Reshaping a helical minibinder against riboflavin kinase

We start with an 80-residue, three-helix binder set against riboflavin kinase, the enzyme that phosphorylates vitamin B2.

Target sequence: MTQNRPSIDSVAEVTEPFPVYLKGKVVKGFGRGSKDLNIPTANYPSEVIKEQFLNKLDLGIYYGYSKVSGVKEGVLPMVMSVGWNPFYNNTEKSAEVHIIHNFENDFYDHQLSTVVLGYVRAEKSYESLDALIADIKFDIQFALNSLELPLFKPYLEDKFFKD

Starting binder: ESEKEKELKKFLEEALEEFDEFLERFSESDGDGGDPDEFLELAFSLFYRFFWDVYFRFEYDYDNEDAFEAFFEAFQARRR

Co-folded model of the target and the binder:
Amino acid sequence: MTQNRPSIDSVAEVTEPFPVYLKGKVVKGFGRGSKDLNIPTANYPSEVIKEQFLNKLDLGIYYGYSKVSGVKEGVLPMVMSVGWNPFYNNTEKSAEVHIIHNFENDFYDHQLSTVVLGYVRAEKSYESLDALIADIKFDIQFALNSLELPLFKPYLEDKFFKD
Amino acid sequence: ESEKEKELKKFLEEALEEFDEFLERFSESDGDGGDPDEFLELAFSLFYRFFWDVYFRFEYDYDNEDAFEAFFEAFQARRR
């Protein structure tokens, strides 16, 4: 029985287009109103997407590492969602980083550094909560398992994450 | 009963208000020339990102499943 995801090999090289590096201030994502919900979301501004990201990554779910300067010491695993900006008729992409860490407070306007290292799956819609929860758990576990491969460990010490 | 569950329910209600504000802003956009079904799928994709963010804040488990189910059902009703 064949899985829908790419095979991970301990001796495989990092494949094109990876690594993809992104750095910018955290902003609130679109679809967020004026209410302060203290949700620690990590969206990149559209200009960062255009300048650093444009045409490198298709829509989908990705994994890698992130660091939030001034909030948490250390480089942390993350899952990143790449989708369309709904207000620009599919001409502008958006990216939100889901850092696998429990933050107590939001960190808007802090610097977010990210290296994207691999692909998980395509976006999809959900008809049940169980399906949504299952995919979130799978994305987390897939990212964590993939990042344990020796080829990705050196990125934890990458100079990109050092001021 | 629990204080954590009460806090979660309040938080999720406020989050639905935020999505309602999003939907209102979207319906007022003059530059919105795309397929309505495609825009609804994009709006539902935003729910995935939002749910992900809430998931880490409140840690999903069976003790609070009813609150998350109610939230999901409320969001689905907006899909029409």

The binder's second helix lies across the target's strands and reaches a helix bearing Leu132, Ile133, Ile136 and Ile140. Its first helix meets the target's loops around Leu37 and Pro86, and its third rests near the target's Leu129. Every structure and binding outcome here is computed, and none is measured in an assay. Each variant is built on the baseline, the best design so far, and compared with it. Mutations are always in the binder.

1. We put arginine in place of both Leu42 and Leu46, and methionine in place of Phe50, which is predicted to boost binding. Arg42 keeps the contact with the target's Pro86 and adds Trp84, while Arg46 hydrogen-bonds to the backbone of the target's Phe30. Met50 gives up phenylalanine's contact with the target's Arg32. Long side chains with polar tips may suit these loops. All three mutations enter the baseline.

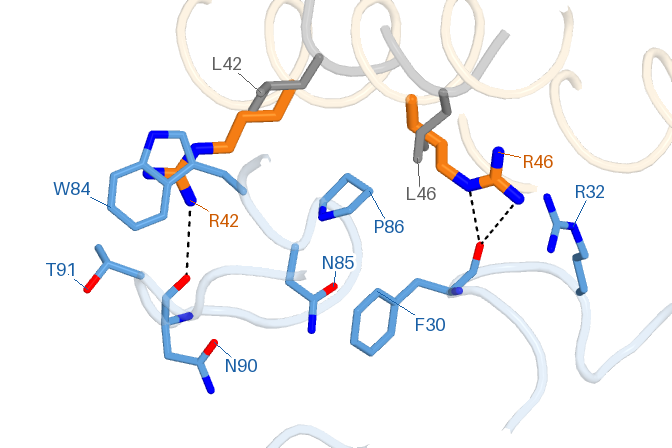
Arginines replace Leu42 and Leu46 near the target's Phe30, Trp84 and Pro86, with old side chains gray, new ones orange and target residues blue. Throughout, dashed lines are the polar contacts of just the one model drawn; some don't hold up in repeat predictions, and the text doesn't count them.

2. Tyrosine in place of Phe11, leucine in place of Arg46 and asparagine in place of Tyr48 leave predicted binding about level. Tyr11 still lies against the target's Leu37 and Ile39. Leu46 loses the backbone hydrogen bond, and Asn48 only grazes the target's loop around Tyr126. The contacts do not show why these losses are tolerated, and the baseline stays.

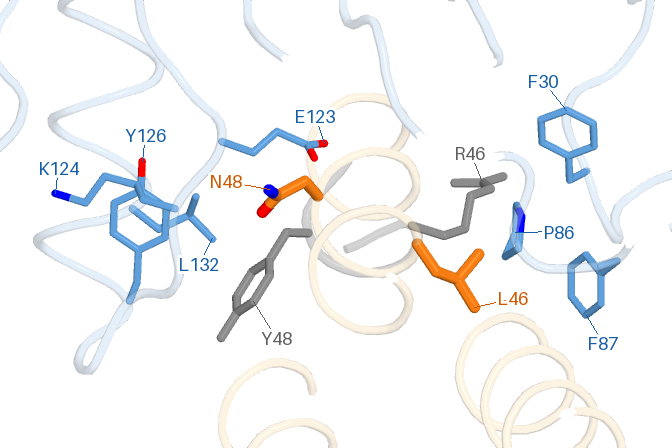
Asparagine replaces Tyr48 and leucine replaces Arg46, with the target's Pro86 and Tyr126.

3. With isoleucine in place of Met50, arginine in place of Trp52 and lysine in place of Glu69, the variant scores below the baseline. Tryptophan covered the target's Val79, His98, Ile136 and Ile140. Arginine hydrogen-bonds to the target's Ser81 but covers less, and approaches the like charge of Arg121, possibly a poor trade in this setting. The other two positions show no change in contacts.

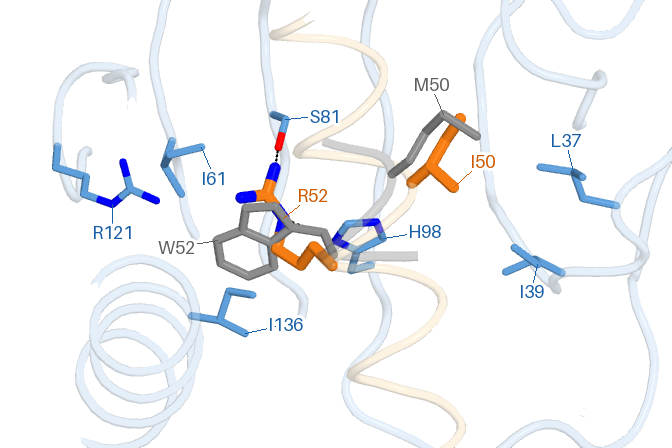
Arginine replaces Trp52 and isoleucine replaces Met50, with the target's Ser81, His98 and Arg121.

4. Valine in place of Trp52, aspartate in place of Phe56 and tyrosine in place of Glu59 are predicted to weaken binding sharply. No reliable placement emerges, so we have no new contacts to read. The two lost rings covered the target's His98 and Ile140, and a short branch and a carboxylate probably cannot fill that largely nonpolar space.

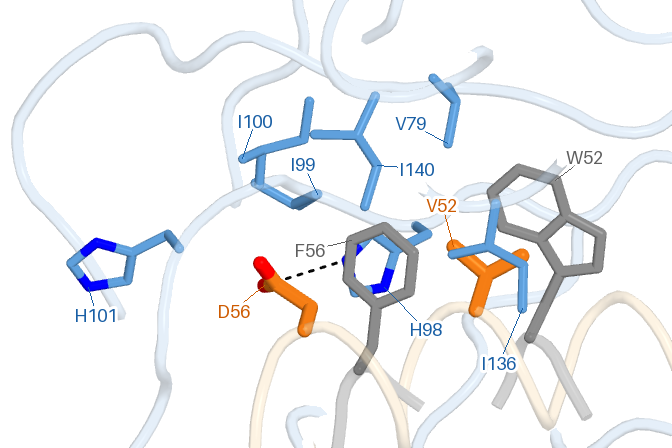
Valine replaces Trp52 and aspartate replaces Phe56, with the target's Val79, His98 and Ile140.

5. Next come asparagine in place of Tyr48, arginine in place of Trp52 and tyrosine in place of Phe56, a set the calculation disfavors. Arg52 forms a salt bridge with the target's Glu123, and Tyr56 rests on His98, Ile136 and Ile140. However, the binder's Ser45 loses its hydrogen bond to that glutamate, and its Arg46 lets go of the target's backbone. The new contacts may not repay those losses.

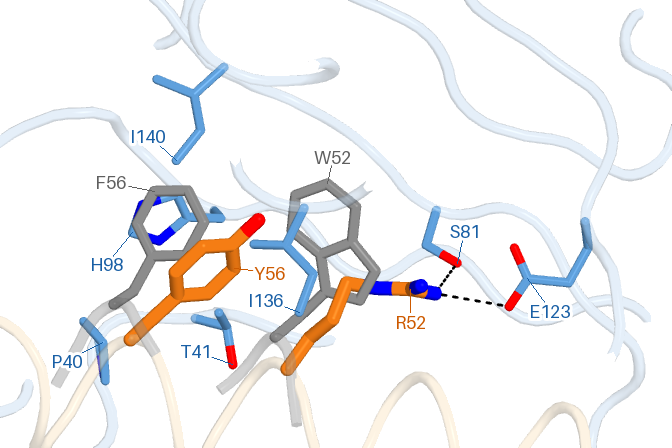
Arginine replaces Trp52 and tyrosine replaces Phe56, with the target's His98, Glu123 and Ile136.

6. In the first helix, aspartate in place of Glu14, glutamine in place of Glu17 and tyrosine in place of Phe22 are predicted to diminish binding. Both glutamates only brushed the target, and their replacements make no lasting contact. Tyr22 stays on the target's Pro86 and Phe87 and adds a backbone hydrogen bond, so the contacts leave this decline unexplained.

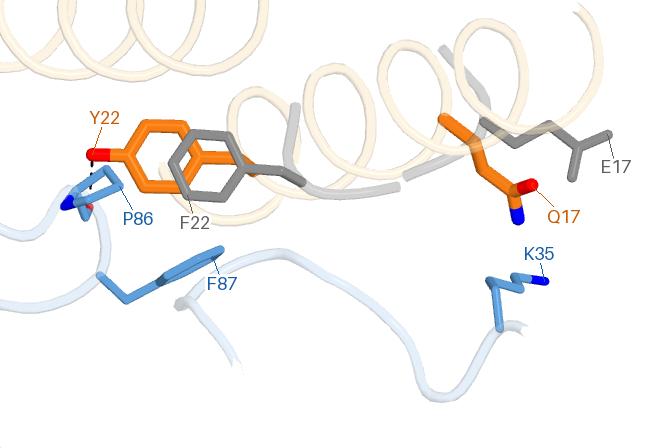
Tyrosine replaces Phe22 and glutamine replaces Glu17, with the target's Lys35, Pro86 and Phe87.

7. A variant with arginine in place of Glu17, tyrosine in place of Phe56 and aspartate in place of Tyr60 scores below the baseline. Tyr56 leaves the target's His98 and Ile140 for His101 and Asn102, and Asp60 abandons the target's Ile133. Arg17 finds no partner. Uncovering the isoleucines is a plausible cost.

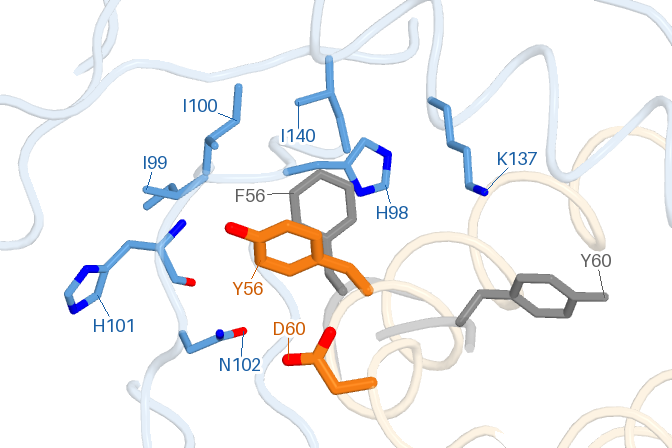
Tyrosine replaces Phe56 and aspartate replaces Tyr60, with the target's His98, His101 and Ile140.

8. Alanine in place of Ser45, histidine in place of Arg49 and methionine in place of Phe72 are strongly disfavored by the calculation. The binder has no dependable position. In the baseline, Ser45 hydrogen-bonds to the target's Glu123, Arg49 reaches its Ser81, Trp84 and Ser94, and Phe72 covers its Leu129 and Leu132. Histidine probably lacks arginine's reach, but any of the three could be responsible.

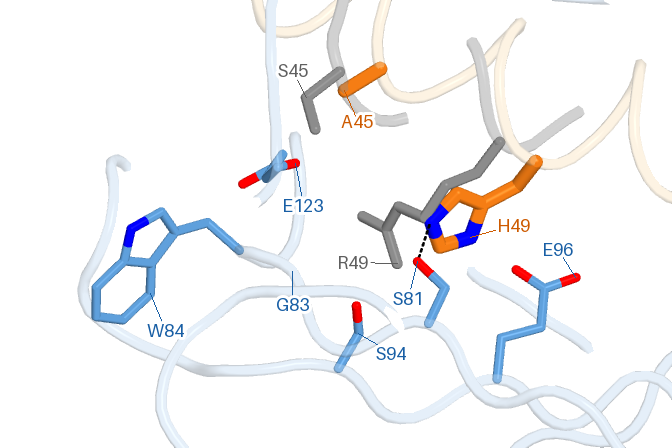
Histidine replaces Arg49 and alanine replaces Ser45, with the target's Ser81, Ser94 and Glu123.

9. Predicted binding weakens with lysine in place of Glu17, leucine in place of Arg42 and valine in place of Arg57. Leu42 touches the target's Trp84 but no longer Pro86, suggesting that arginine's length helps it span this loop. Lys17 has no stable contact, while Val57 keeps the target's Pro40 and adds Ile39.

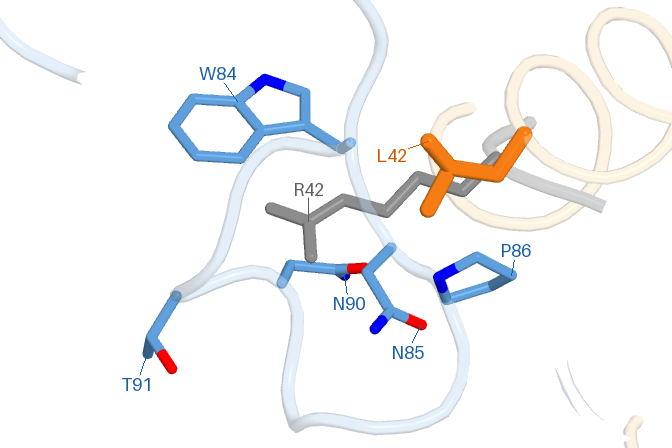
Leucine replaces Arg42 beside the target's Trp84 and Pro86.

10. Arginine in place of both Leu40 and Trp52, glutamate in place of Asp53 and tyrosine in place of Phe56 are predicted to strengthen binding. Glu53 gives up aspartate's salt bridge with the target's Arg32, but reaches Phe30 and hydrogen-bonds to Thr41. Arg52 pairs with the target's Glu123, Tyr56 covers its Ile136 and Ile140, and Arg40 stays clear. Arg52 and Tyr56 also appeared in variant 5, so their companions seem to matter, perhaps through glutamate's extra length. All four mutations carry forward.

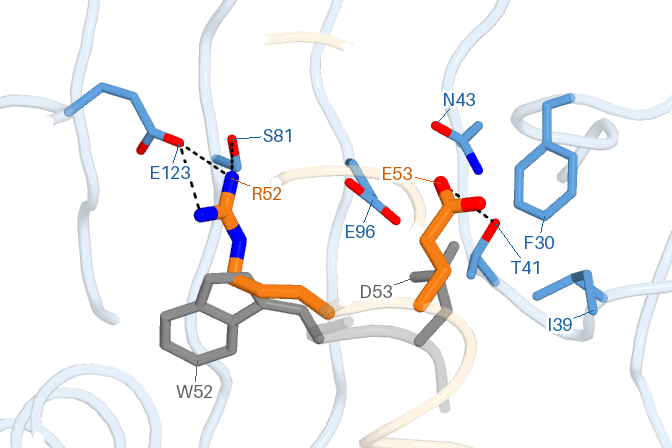
Arginine replaces Trp52 and glutamate replaces Asp53, with the target's Phe30, Thr41 and Glu123.

11. The calculation disfavors asparagine in place of Tyr48, leucine in place of Phe51 and lysine in place of Glu69. Phe51 nestled among the target's Leu129, Leu132, Ile133 and Ile136, whereas leucine reaches only Leu132, probably underfilling this hydrophobic patch. Asn48 loses tyrosine's hydrogen bond to the backbone of the target's Tyr126, and Lys69 stays on the target's Leu129.

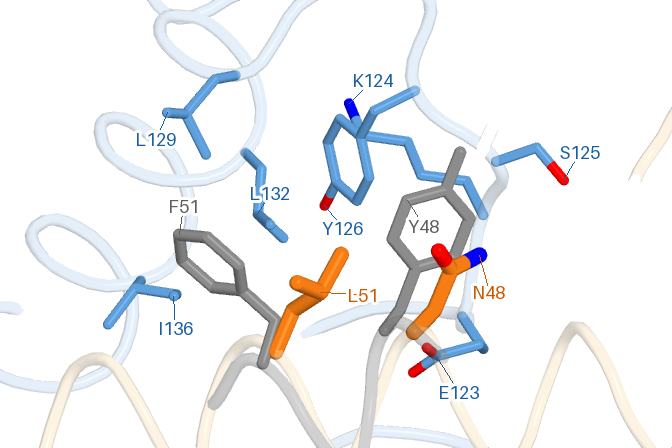
Asparagine replaces Tyr48 and leucine replaces Phe51, with the target's Tyr126, Leu132 and Ile136.

12. With histidine in place of Phe11, arginine in place of Tyr48 and valine in place of Arg49, the variant scores far below the baseline. Its placement is too uncertain to interpret. Valine cannot reproduce Arg49's hydrogen bond to the target's Ser94 or its salt bridge with Glu96. Both variants lacking Arg49 fare very poorly, although each also removes aromatic packing elsewhere.

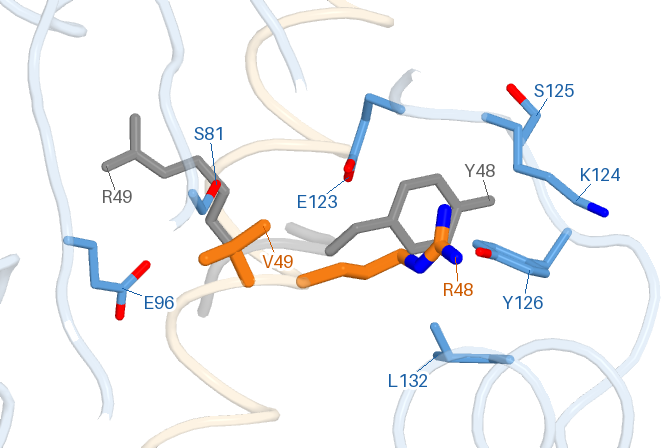
Arginine replaces Tyr48 and valine replaces Arg49, overlaid on the baseline's pose near the target's Glu96 and Tyr126.

13. Glutamate in place of Asp32, leucine in place of Arg46 and phenylalanine in place of Tyr56 are predicted to diminish binding. Position 32 remains out of contact, and Phe56 keeps tyrosine's partners. Leu46 loses the target's Pro86 and a hydrogen bond to the backbone of Gly29, while the binder's Arg52 loses its salt bridge. These losses may add up, since Leu46 was tolerated in variant 2.

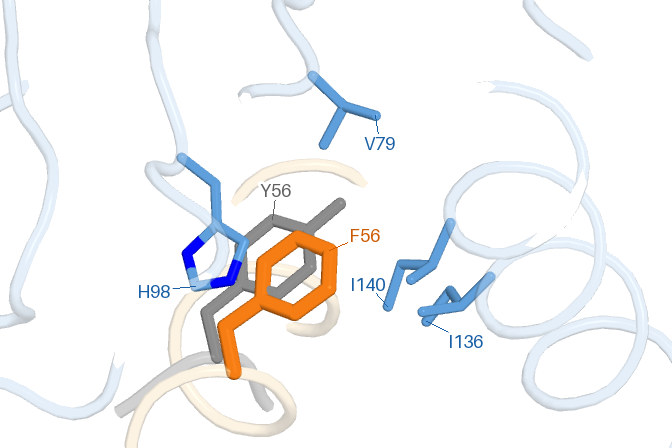
Phenylalanine replaces Tyr56 beside the target's His98, Ile136 and Ile140.

14. Now we try leucine in place of Phe11, phenylalanine in place of Met50 and aspartate in place of Arg79, and predicted binding weakens. Leu11 keeps the target's Leu37 but loses Asn38 and Ile39, so a ring may cover this loop better. Phe50 meets the target's Phe30 as methionine did. Asp79 forfeits a salt bridge with the target's Glu127 and puts a like charge in its vicinity.

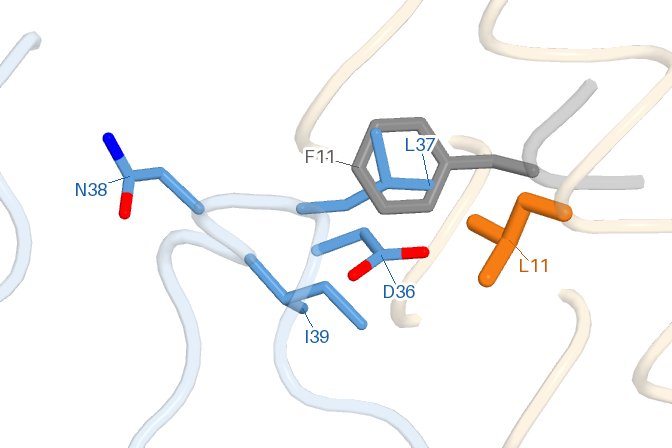
Leucine replaces Phe11 near the target's Leu37, Asn38 and Ile39.

15. Asparagine in place of Asp32, isoleucine in place of Glu38, threonine in place of Tyr55 and phenylalanine in place of Tyr60 are predicted to diminish binding greatly. No convincing complex forms in the model. Threonine is probably too small to cover the target's Ile133 and Ile136 as Tyr55 did, and isoleucine cannot make Glu38's hydrogen bond to the target's Asn90.

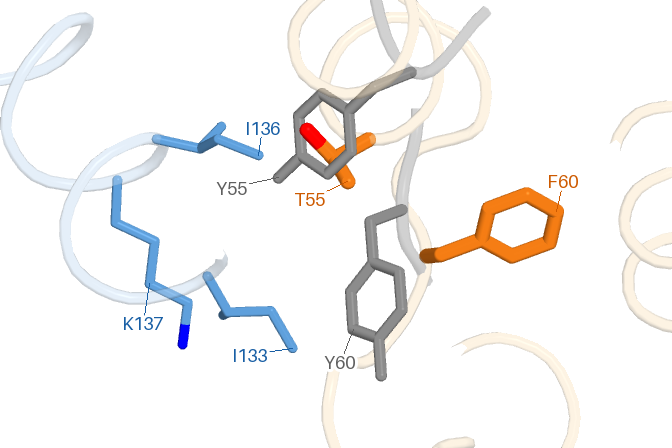
Threonine replaces Tyr55 and phenylalanine replaces Tyr60, with the target's Ile133 and Ile136.

16. Valine in place of Glu14, arginine in place of Glu18 and glutamine in place of Glu53 together score below the baseline. Gln53 still touches the target's Thr41 but loses the hydrogen bond, along with Phe30 and Ile39. Val14 leaves the target's Leu37, and Arg18 merely skims Lys35. The whole binder shifts, which makes blame hard to assign.

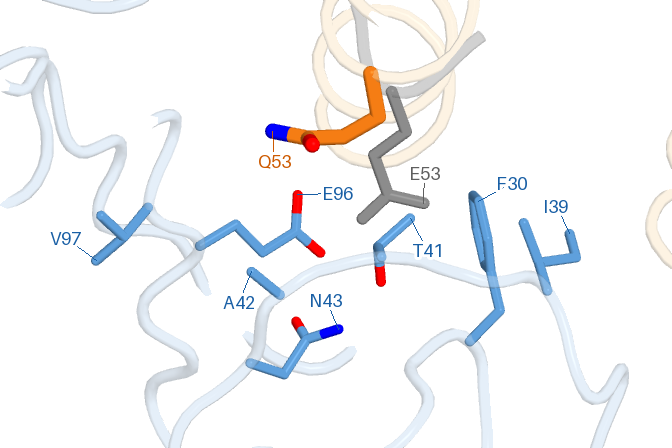
Glutamine replaces Glu53 near the target's Phe30, Thr41 and Glu96.

17. Asparagine in place of Tyr48, tyrosine in place of Glu65 and leucine in place of Arg79 are predicted to boost binding substantially. Asn48 hydrogen-bonds to the target's Glu123 and the backbone of Lys124. Where glutamate made no lasting contact, Tyr65 lays its ring on the target's Leu129 and hydrogen-bonds to Asp130. Leu79 drops the salt bridge with the target's Glu127, which appears dispensable. No earlier variant with Asn48 gained, so Tyr65 is an attractive but untested explanation. All three join the baseline.

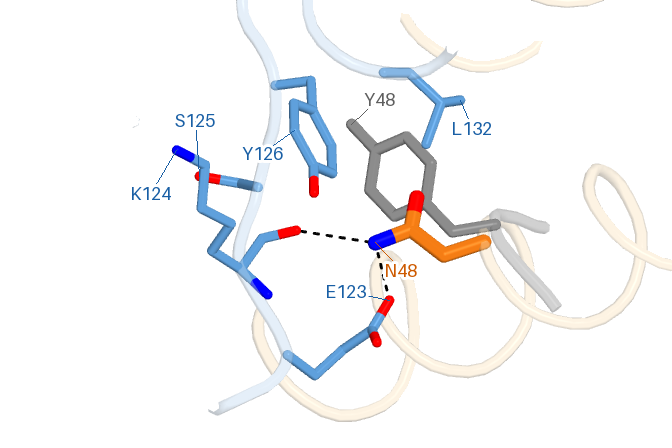
Asparagine replaces Tyr48 beside the target's Glu123, Lys124 and Tyr126.

18. Tyrosine in place of Phe11, lysine in place of Arg42, arginine in place of Glu53 and isoleucine in place of Phe68 are disfavored by the calculation. Arg53 turns a like-charge approach to the target's Glu96 into a salt bridge, but leaves Thr41. Lys42 loses the target's Asn90, and Ile68 stays on Leu129. The binder's Tyr11, Ala15 and Met50 all lack the baseline's contact with the target's Phe30, which may outweigh the new charge pair.

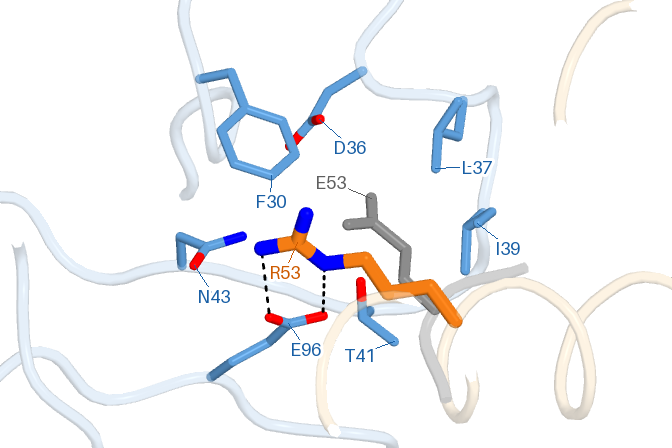
Arginine replaces Glu53 near the target's Phe30, Thr41 and Glu96.

The best design is variant 17, which combines the mutations of variants 1, 10 and 17. It scores far above the start, with a confidently predicted interface.

Final binder: ESEKEKELKKFLEEALEEFDEFLERFSESDGDGGDPDEFRERAFSRFNRMFREVYYRFEYDYDNYDAFEAFFEAFQARLR

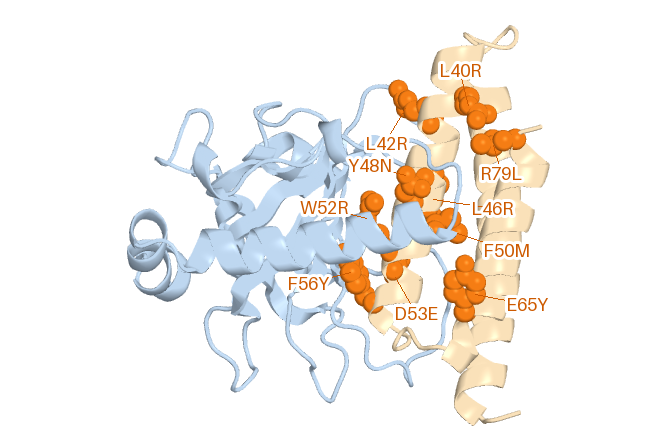
The final complex shows the target in pale blue, the binder in pale orange and the side chains changed from the start as orange spheres.

So what does this target want? No mutation was tried alone, so we are reading patterns. The predictions favor aromatic cover for the target's helix from Leu129 to Ile140, supplied by the binder's Phe51, Tyr55, Tyr56, Tyr60, Tyr65 and Phe72. They also favor the binder's Phe11 and Met50 against the target's Phe30 loop, with Glu53 beside Thr41.

On the polar surfaces, the predictions favor long arginines: the binder's Arg49 toward the target's Ser81, Ser94 and Glu96, and its Arg42 and Arg46 along the loop bearing Pro86. The binder's Arg52 and Asn48 suit the target's Glu123, but only in some combinations.

They disfavor variants that shorten Arg49 or put small side chains at binder positions 51, 52, 55 and 56. Avoid, too, giving up broad packing for a new salt bridge, since a better charge match does not guarantee stronger predicted binding.